Scientist: The target is an aspartyl protease from Chloroflexota, possibly a single domain of it: MEPGAMGFVHVNIRLSNPSEPDRAEEVNVLVDTGATLSVFPSGLLDRLGIQRTGQRRLRGFGGVIMRATGTVNLTYGGEVAGVTAVFGEDSDPTVMGVTALESLGFNVNPVAGGLDRVEMLI

The starting nanobody, numbered sequentially along its chain, is: QVQLQESGGGLVQAGGSLRLSCAASGTISSFYIMGWYRQAPGKERELVAGIIYDGSTFYADSVKSRFTISRDNAKNTVYLQMNSLKPEDTAVYYCAAQRGFFSDELYWGQGTQVTVSS

In silico complex, binder last:
Amino acid sequence: MEPGAMGFVHVNIRLSNPSEPDRAEEVNVLVDTGATLSVFPSGLLDRLGIQRTGQRRLRGFGGVIMRATGTVNLTYGGEVAGVTAVFGEDSDPTVMGVTALESLGFNVNPVAGGLDRVEMLI
Amino acid sequence: QVQLQESGGGLVQAGGSLRLSCAASGTISSFYIMGWYRQAPGKERELVAGIIYDGSTFYADSVKSRFTISRDNAKNTVYLQMNSLKPEDTAVYYCAAQRGFFSDELYWGQGTQVTVSS
Repeated sequence: MEPGAMGFVHVNIRLSNPSEPDRAEEVNVLVDTGATLSVFPSGLLDRLGIQRTGQRRLRGFGGVIMRATGTVNLTYGGEVAGVTAVFGEDSDPTVMGVTALESLGFNVNPVAGGLDRVEMLI
Repeated sequence: QVQLQESGGGLVQAGGSLRLSCAASGTISSFYIMGWYRQAPGKERELVAGIIYDGSTFYADSVKSRFTISRDNAKNTVYLQMNSLKPEDTAVYYCAAQRGFFSDELYWGQGTQVTVSS
């Protein structure tokens, strides 16, 4: 169960091209535990050389839409994860979704306004 | 489990005003977007207005400048102030909520009837 009005957190992450690791940009993102996939601006992903390799049907507030997807590396807190990300249109927010959060090994701490590292257990 | 309860619908003469409310209760206490849809007889359900967690708002062109959406995060409640109502605004108004951007599921209220008489 999430806390009331203060459940949303922003963090800075580094996005990079898995095939060209030096091709990277910093971005501020909303950590969105209600979203499965991360969404980044198409222009940003294009600058990084991320290829559109898939599509997904996504439920937005105004209906179901199609968006392109690709693979991007995310770096936060010394952790790196390769994830599927959505190529966002101008009206889409920039968000880090649950798959990225779990792959990086962090949970949201809404009281502190950041992310807490999760102990990895196998 | 999420429940959305609308209120404030009714019969009003053209040019009049109504204020709709939608209170969210249940296990989810934070929604990325809350807002309103409406459906007139014989028509498809259409987006009316929405408010994002950060206070940003958006409106269908047909209601822009006449309707104002607002949110009380502490009460997990959204409001739709409807001014200068027209017969064309007659519809069942549904509250809708989405937990995160591009979530798998929208949550819906049961609807409240708004009738605008000429």

Colleague: All structures and binding effects here are computed, and only experiments could confirm them.

Scientist: What does Ser30→Tyr + Ile33→Leu do in the binder's CDR1?

Colleague: Computed binding goes down. Ser30 rests against target Phe8, whereas the larger tyrosine only grazes it. Leu33 meets target Phe61 as isoleucine does, but binder Gln98 loses its hydrogen bond to the backbone of target Arg59. The starting sequence remains the template.

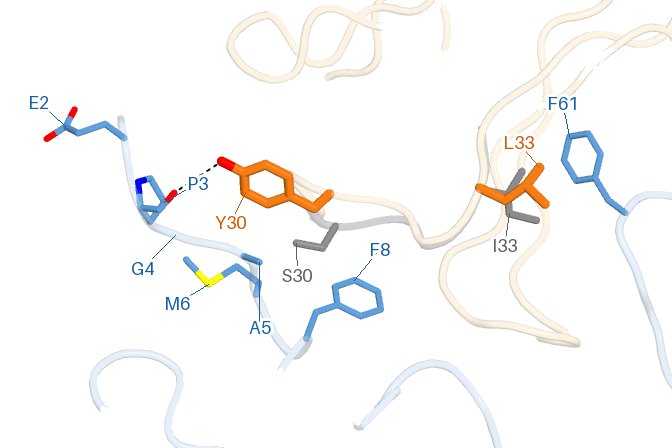
Ser30→Tyr + Ile33→Leu near target Phe8 and Phe61, with old side chains gray, new ones orange and target residues blue. In every panel, a dashed line is a polar contact in that particular model; the discussion ignores those that don't recur across predictions.

Scientist: How about Phe31→Arg in CDR1 + Phe58→Lys in CDR2?

Colleague: That candidate is expected to be a much weaker binder. Position 31 trades a glancing touch on target Phe8 for contact with Met6, and Lys58 still reaches target Phe61, though without an aromatic ring. The binder shifts, gaining some contacts but pulling its Ser30, Tyr32 and Ala96 off target Phe8, Leu30 and Phe61, respectively. Positive charges may suit these greasy surfaces poorly.

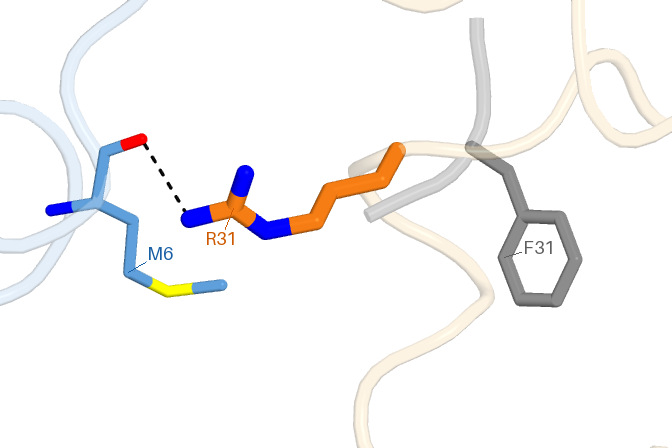
Phe31→Arg beside target Met6.

Scientist: And Tyr53→Met in CDR2 + Ala96→Met in CDR3?

Colleague: The calculation strongly disfavors it and finds no reliable binding arrangement. In the template, Tyr53 lies against target Phe8, His10 and Leu30 and hydrogen-bonds to His10, while Ala96 touches target Phe61. Methionine lacks tyrosine's ring and hydroxyl, but either substitution could be responsible.

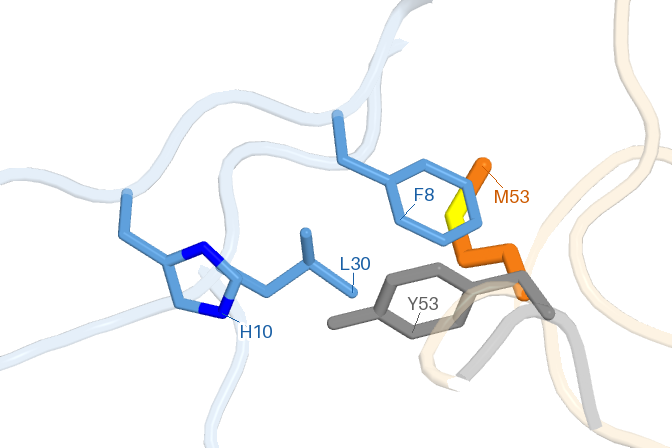
Tyr53→Met with target Phe8, His10 and Leu30.

Scientist: What happens with Ala96→Trp + Ala97→Tyr, neighbors in CDR3?

Colleague: It underperforms badly in silico, with no convincing placement on the target. Ala96 contacts target Phe61 and Ala97 just brushes it. Several binder side chains already surround that ring, so two bulky aromatics may overcrowd the area.

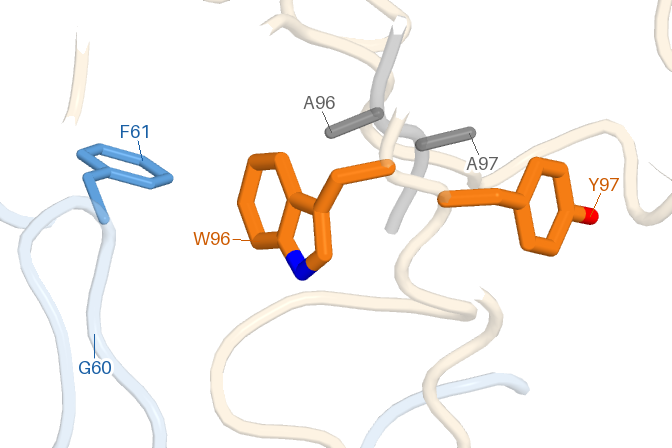
Ala96→Trp + Ala97→Tyr near target Gly60 and Phe61.

Scientist: What about Ser29→Tyr in CDR1 + Asp104→Ser in CDR3?

Colleague: Computed binding is essentially unchanged, and the template stays. Before and after, position 29 only skims target Gly4 and position 104 only skims target Arg59. Both seem peripheral in this template.

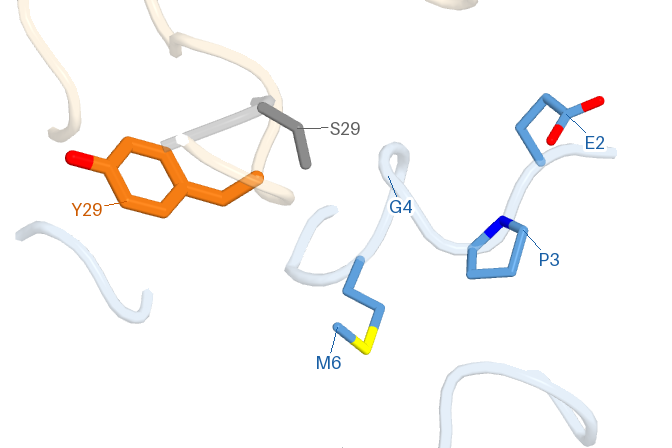
Ser29→Tyr near target Glu2, Pro3, Gly4 and Met6.

Scientist: How does Phe102→Leu + Leu106→Asp, both in CDR3, fare?

Colleague: It is predicted to bind better and becomes the template. Leu102 keeps phenylalanine's contacts with target Leu58 and Ile65 but gives up Val39, Gly60 and Arg67. Asp106 drops leucine's contact with target Phe61, stays against Arg59 and forms a salt bridge with it. That charge pairing plausibly outweighs the lost packing, though the two substitutions aren't separated.

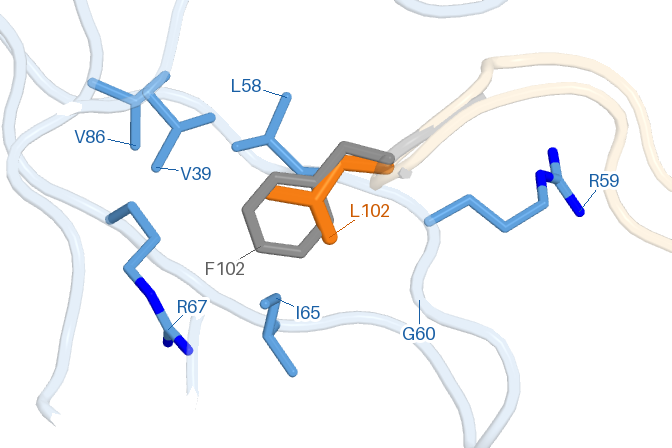
Phe102→Leu among target Val39, Leu58, Ile65 and Arg67.

Scientist: Next is Ala96→Met + Gly100→His, again in CDR3.

Colleague: Computed binding falls sharply, and the modelled complex is too uncertain to read. Ala96 adjoins target Phe61, and Gly100 passes close to target Asp32, Gly34 and Ala35, where an imidazole ring might not fit. Met96 also appears in an earlier poorly scoring pair, so histidine can't take the blame alone.

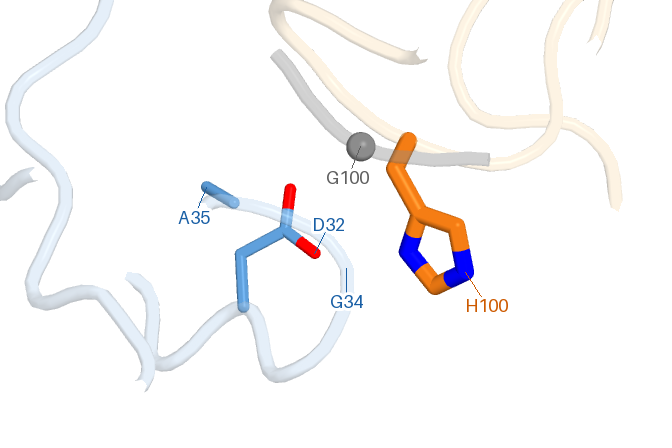
Gly100→His beside target Asp32, Gly34 and Ala35.

Scientist: And Ile33→Thr in CDR1 + Asp106→Glu in CDR3?

Colleague: The calculation favors this pair, so both substitutions enter the template. Thr33, smaller than isoleucine but also beta-branched, still touches target Phe61. Glu106 preserves the packing and salt bridge with target Arg59. Its extra methylene might ease that pairing, but the unchanged contacts don't explain the gain.

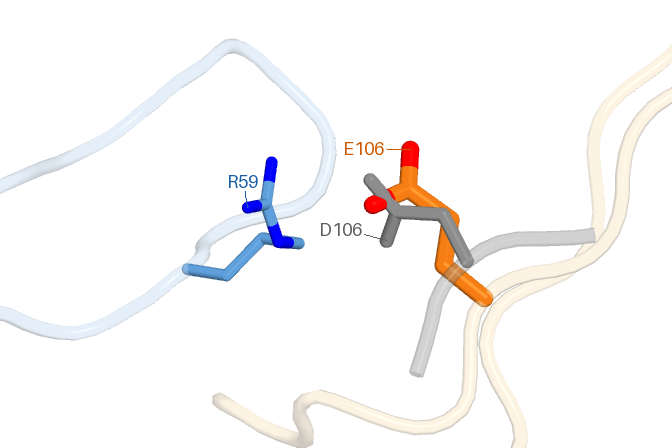
Asp106→Glu next to target Arg59.

Scientist: What comes of Gln98→Leu + Phe101→Tyr in CDR3?

Colleague: It is expected to be a weaker binder. Leu98 lies along target Arg59, Gly60 and Phe61 but cannot make glutamine's hydrogen bonds to their backbone at Arg59 and Phe61. Tyr101 keeps the backbone bond to target Asp32 and adds a hydrogen bond to Asp92, yet loses contact with Val39 and Val95. Binder Ser103 gains a backbone bond to target Arg59, but the additions apparently don't cover the losses.

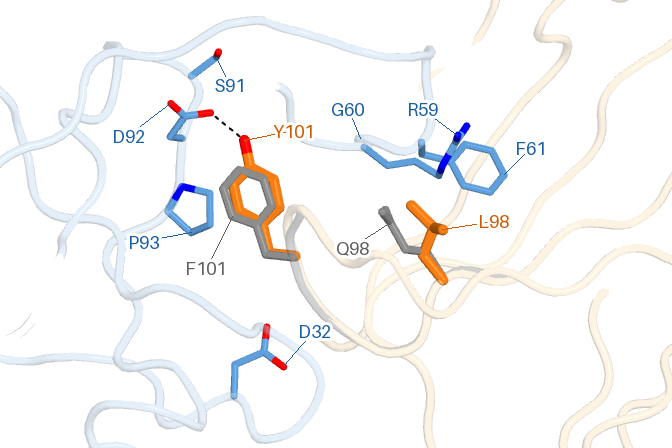
Gln98→Leu + Phe101→Tyr with target Asp32, Arg59, Phe61, Asp92 and Pro93.

Scientist: How about Gly35→Ser in CDR1 + Tyr53→Glu in CDR2?

Colleague: It is predicted to bind far worse, and no dependable pose emerges. Tyr53 covers target Phe8 and Leu30, a hydrophobic surface ill suited to a carboxylate. Gly35 sits at the edge of target Phe61, where even serine might crowd things.

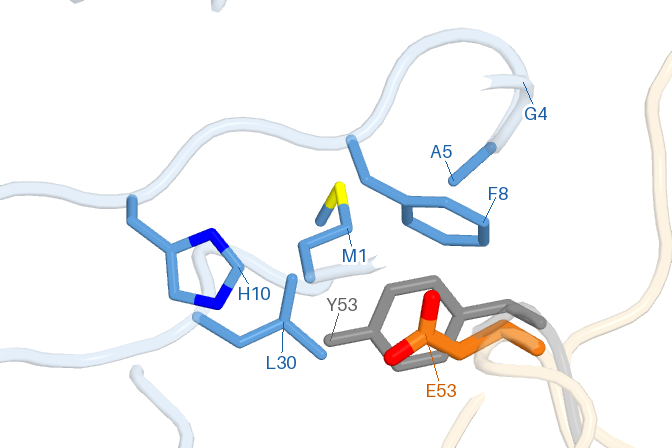
Tyr53→Glu near target Phe8, His10 and Leu30.

Scientist: What does Met34→Val in CDR1 + Ala96→Ile in CDR3 do?

Colleague: Computed binding goes up, making this the new template. Val34, like methionine, hardly touches target Phe61, while Ile96 offers that ring more hydrophobic surface than alanine. Binder Tyr37 now reaches target Gly62, and binder Glu106 hydrogen-bonds to the Gly62 backbone. In exchange, binder Gln98 loses its bond to the target Phe61 backbone and binder Arg99 leaves target Gly34. Given the methionine and tryptophan candidates, shape may matter at 96 as well as size.

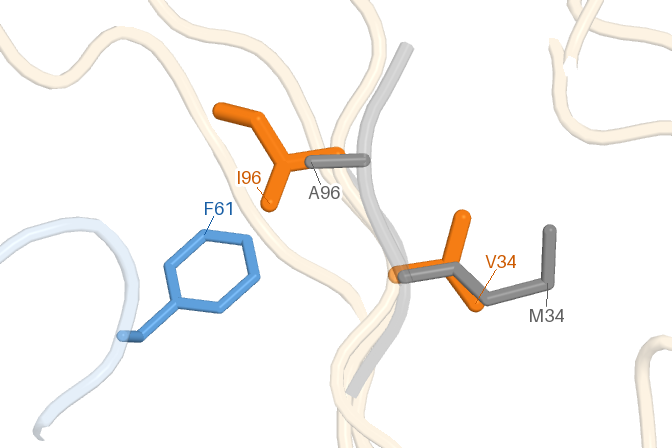
Met34→Val + Ala96→Ile around target Phe61.

Scientist: And Tyr32→Val in CDR1 + Glu106→Leu in CDR3?

Colleague: This one underperforms the template in silico. Tyr32 spans target Phe8, Leu30 and Pro93, whereas valine merely grazes target Asp32. Leu106 stays against target Arg59 but can form neither the salt bridge nor the hydrogen bond to target Gly62. Both losses could contribute.

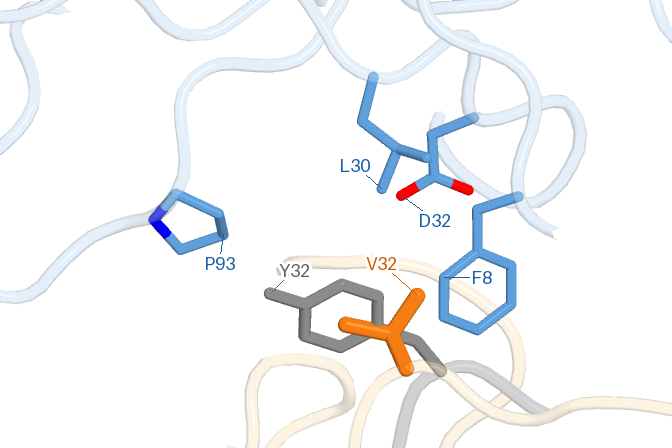
Tyr32→Val with target Phe8, Leu30, Asp32 and Pro93.

Scientist: What about Ser30→Ile in CDR1 + Phe58→Ile in CDR2?

Colleague: The calculation disfavors it. Ile30 adds target Phe8 to serine's contact with Met6, but Ile58 loses phenylalanine's hold on target Phe61. Binder Arg99 regains target Gly34, while binder Glu106 loses its bond to target Gly62. Extra packing at the edge seems a poor trade for weakening the cluster around Phe61.

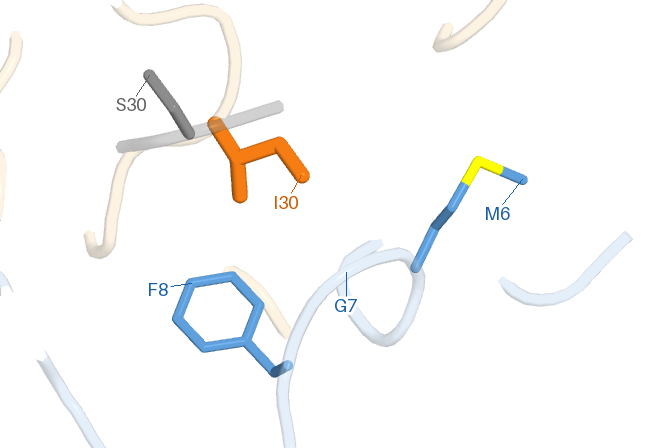
Ser30→Ile near target Met6, Gly7 and Phe8.

Scientist: How does Tyr32→Val in CDR1 + Ile96→Ala in CDR3 compare?

Colleague: Computed binding drops steeply. Val32 touches target Phe8 and Pro93 but misses Leu30, and Ala96 meets target Phe61 with only a methyl group. CDR2 gains contacts, but CDR3 loosens: binder Leu102, Ser103 and Glu106 lose their packing or hydrogen bonding with target Ile65, Gly34 and Arg59, respectively. The drop exceeds that of the previous Val32 candidate, suggesting that Ile96 matters.

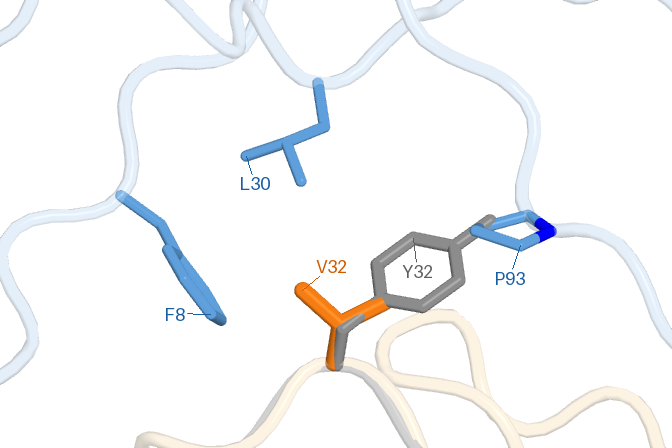
Tyr32→Val near target Phe8, Leu30 and Pro93, with the old binder laid onto the new pose.

Scientist: And Tyr32→Val + Val34→Met, both in CDR1?

Colleague: It is predicted to bind worse. Val32 only brushes target Leu30 and Asp32, and position 34 remains marginal to target Phe61. Some packing appears elsewhere, but binder Glu106 loses its salt bridge to target Arg59. Every Val32 candidate falls behind, which points to the value of tyrosine's broad ring, although it never changes alone.

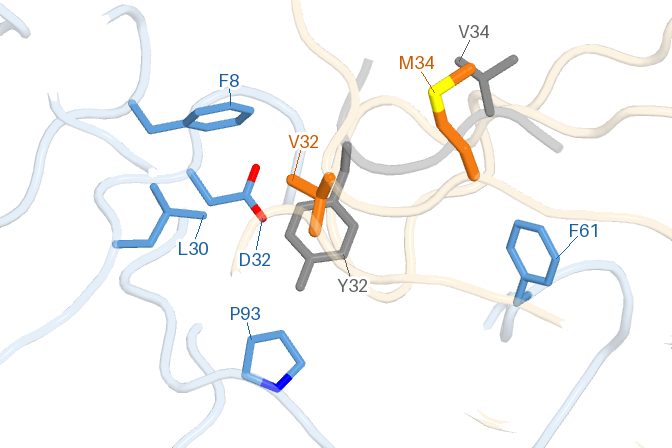
Tyr32→Val + Val34→Met with target Phe8, Leu30, Pro93 and Phe61.

Scientist: What happens with Phe31→Ile in CDR1 + Asp54→Gly in CDR2?

Colleague: It is expected to be a weaker binder. Either residue at 31 only skims target Phe8, and neither at 54 makes a lasting contact. The effect may be indirect, through loop shape: binder Tyr37 and Glu106 let go of target Gly62, and binder Phe101 leaves target Val95, though binder Arg99 regains target Gly34.

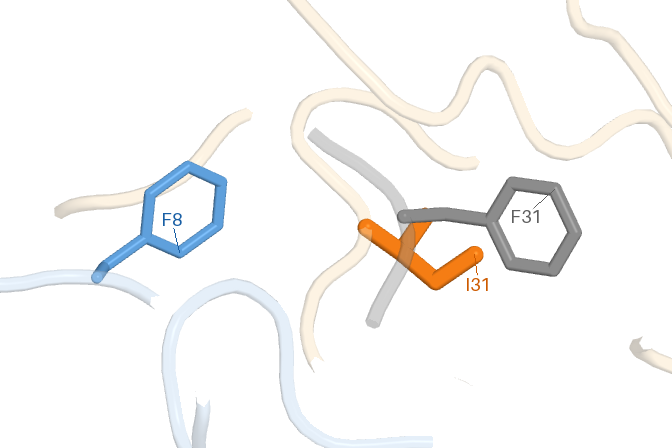
Phe31→Ile beside target Phe8.

Scientist: How about Gly35→Glu in CDR1 + Phe101→Asp in CDR3?

Colleague: It underperforms by a wide margin in silico, with no trustworthy pose. Phe101 nestles among target Val39, Asp92, Pro93 and Val95, with its backbone bonded to target Asp32. Aspartate would remove that ring and bring a negative charge near two target carboxylates. Glu35 could also crowd target Phe61, which glycine just brushes.

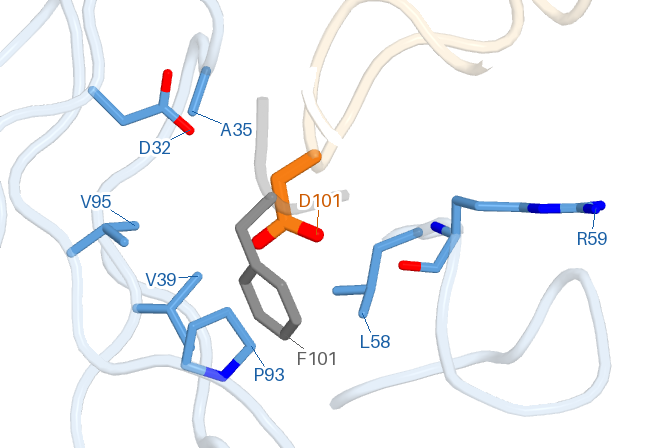
Phe101→Asp among target Asp32, Val39, Pro93 and Val95.

Scientist: And Thr27→Val in CDR1 + Gly100→Ile in CDR3?

Colleague: Computed binding goes down a long way. Val27 loses threonine's faint touch on target Met6, and Ile100, like glycine, only grazes target Asp32 and Gly34. Binder Gln98 loses its bond to the target Arg59 backbone, and binder Phe101 and Leu102 slip off target Val95 and Ile65, respectively. CDR3 may need glycine's flexibility to seat these residues.

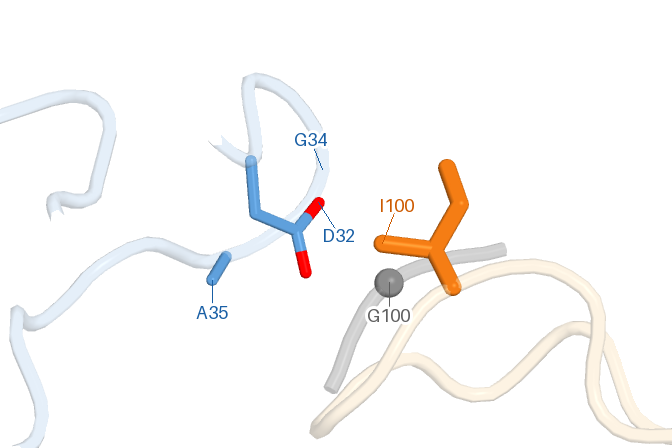
Gly100→Ile near target Asp32, Gly34 and Ala35.

Scientist: Which design comes out best overall?

Colleague: The template carrying Ile33→Thr + Met34→Val + Ala96→Ile + Phe102→Leu + Leu106→Glu. It is predicted to bind far better than the start, with a confidently modelled interface. Its sequence is: QVQLQESGGGLVQAGGSLRLSCAASGTISSFYTVGWYRQAPGKERELVAGIIYDGSTFYADSVKSRFTISRDNAKNTVYLQMNSLKPEDTAVYYCIAQRGFLSDEEYWGQGTQVTVSS

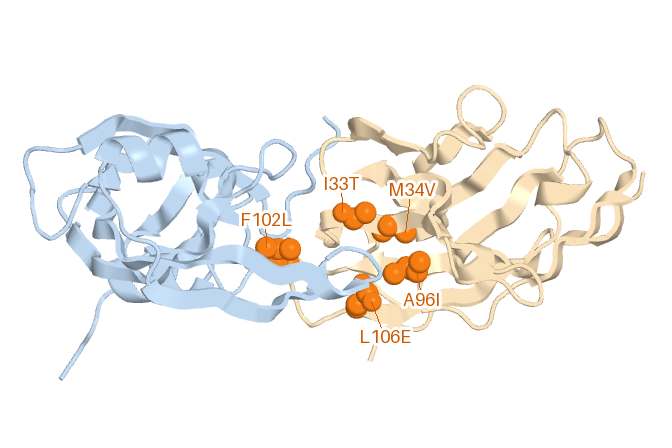
The final complex, with the target pale blue, the binder pale orange and side chains that differ from the start as orange spheres.

Scientist: So what does this target want from a binder?

Colleague: The predictions favor enclosing target Phe61 with binder Thr33, Tyr37, Leu47, Phe58, Ile96 and Gln98, a mostly hydrophobic cluster in which Tyr37 and Gln98 also hydrogen-bond to the target backbone. They favor an acid at binder 106 for target Arg59, which binder Asp104 also pairs with in the final design. Binder Tyr32 and Tyr53 provide broad rings over target Phe8 and Leu30. Binder Phe101 supplies a nonpolar ring for target Val39, Pro93 and Val95, and leucine at 102 suffices for target Leu58 and Ile65.

The calculations disfavor candidates that put charges on these hydrophobic patches, shrink binder Tyr32, replace binder Gly35 or Gly100, or place methionine or tryptophan at binder 96. Because every candidate pairs two substitutions, these preferences for individual positions remain inferences.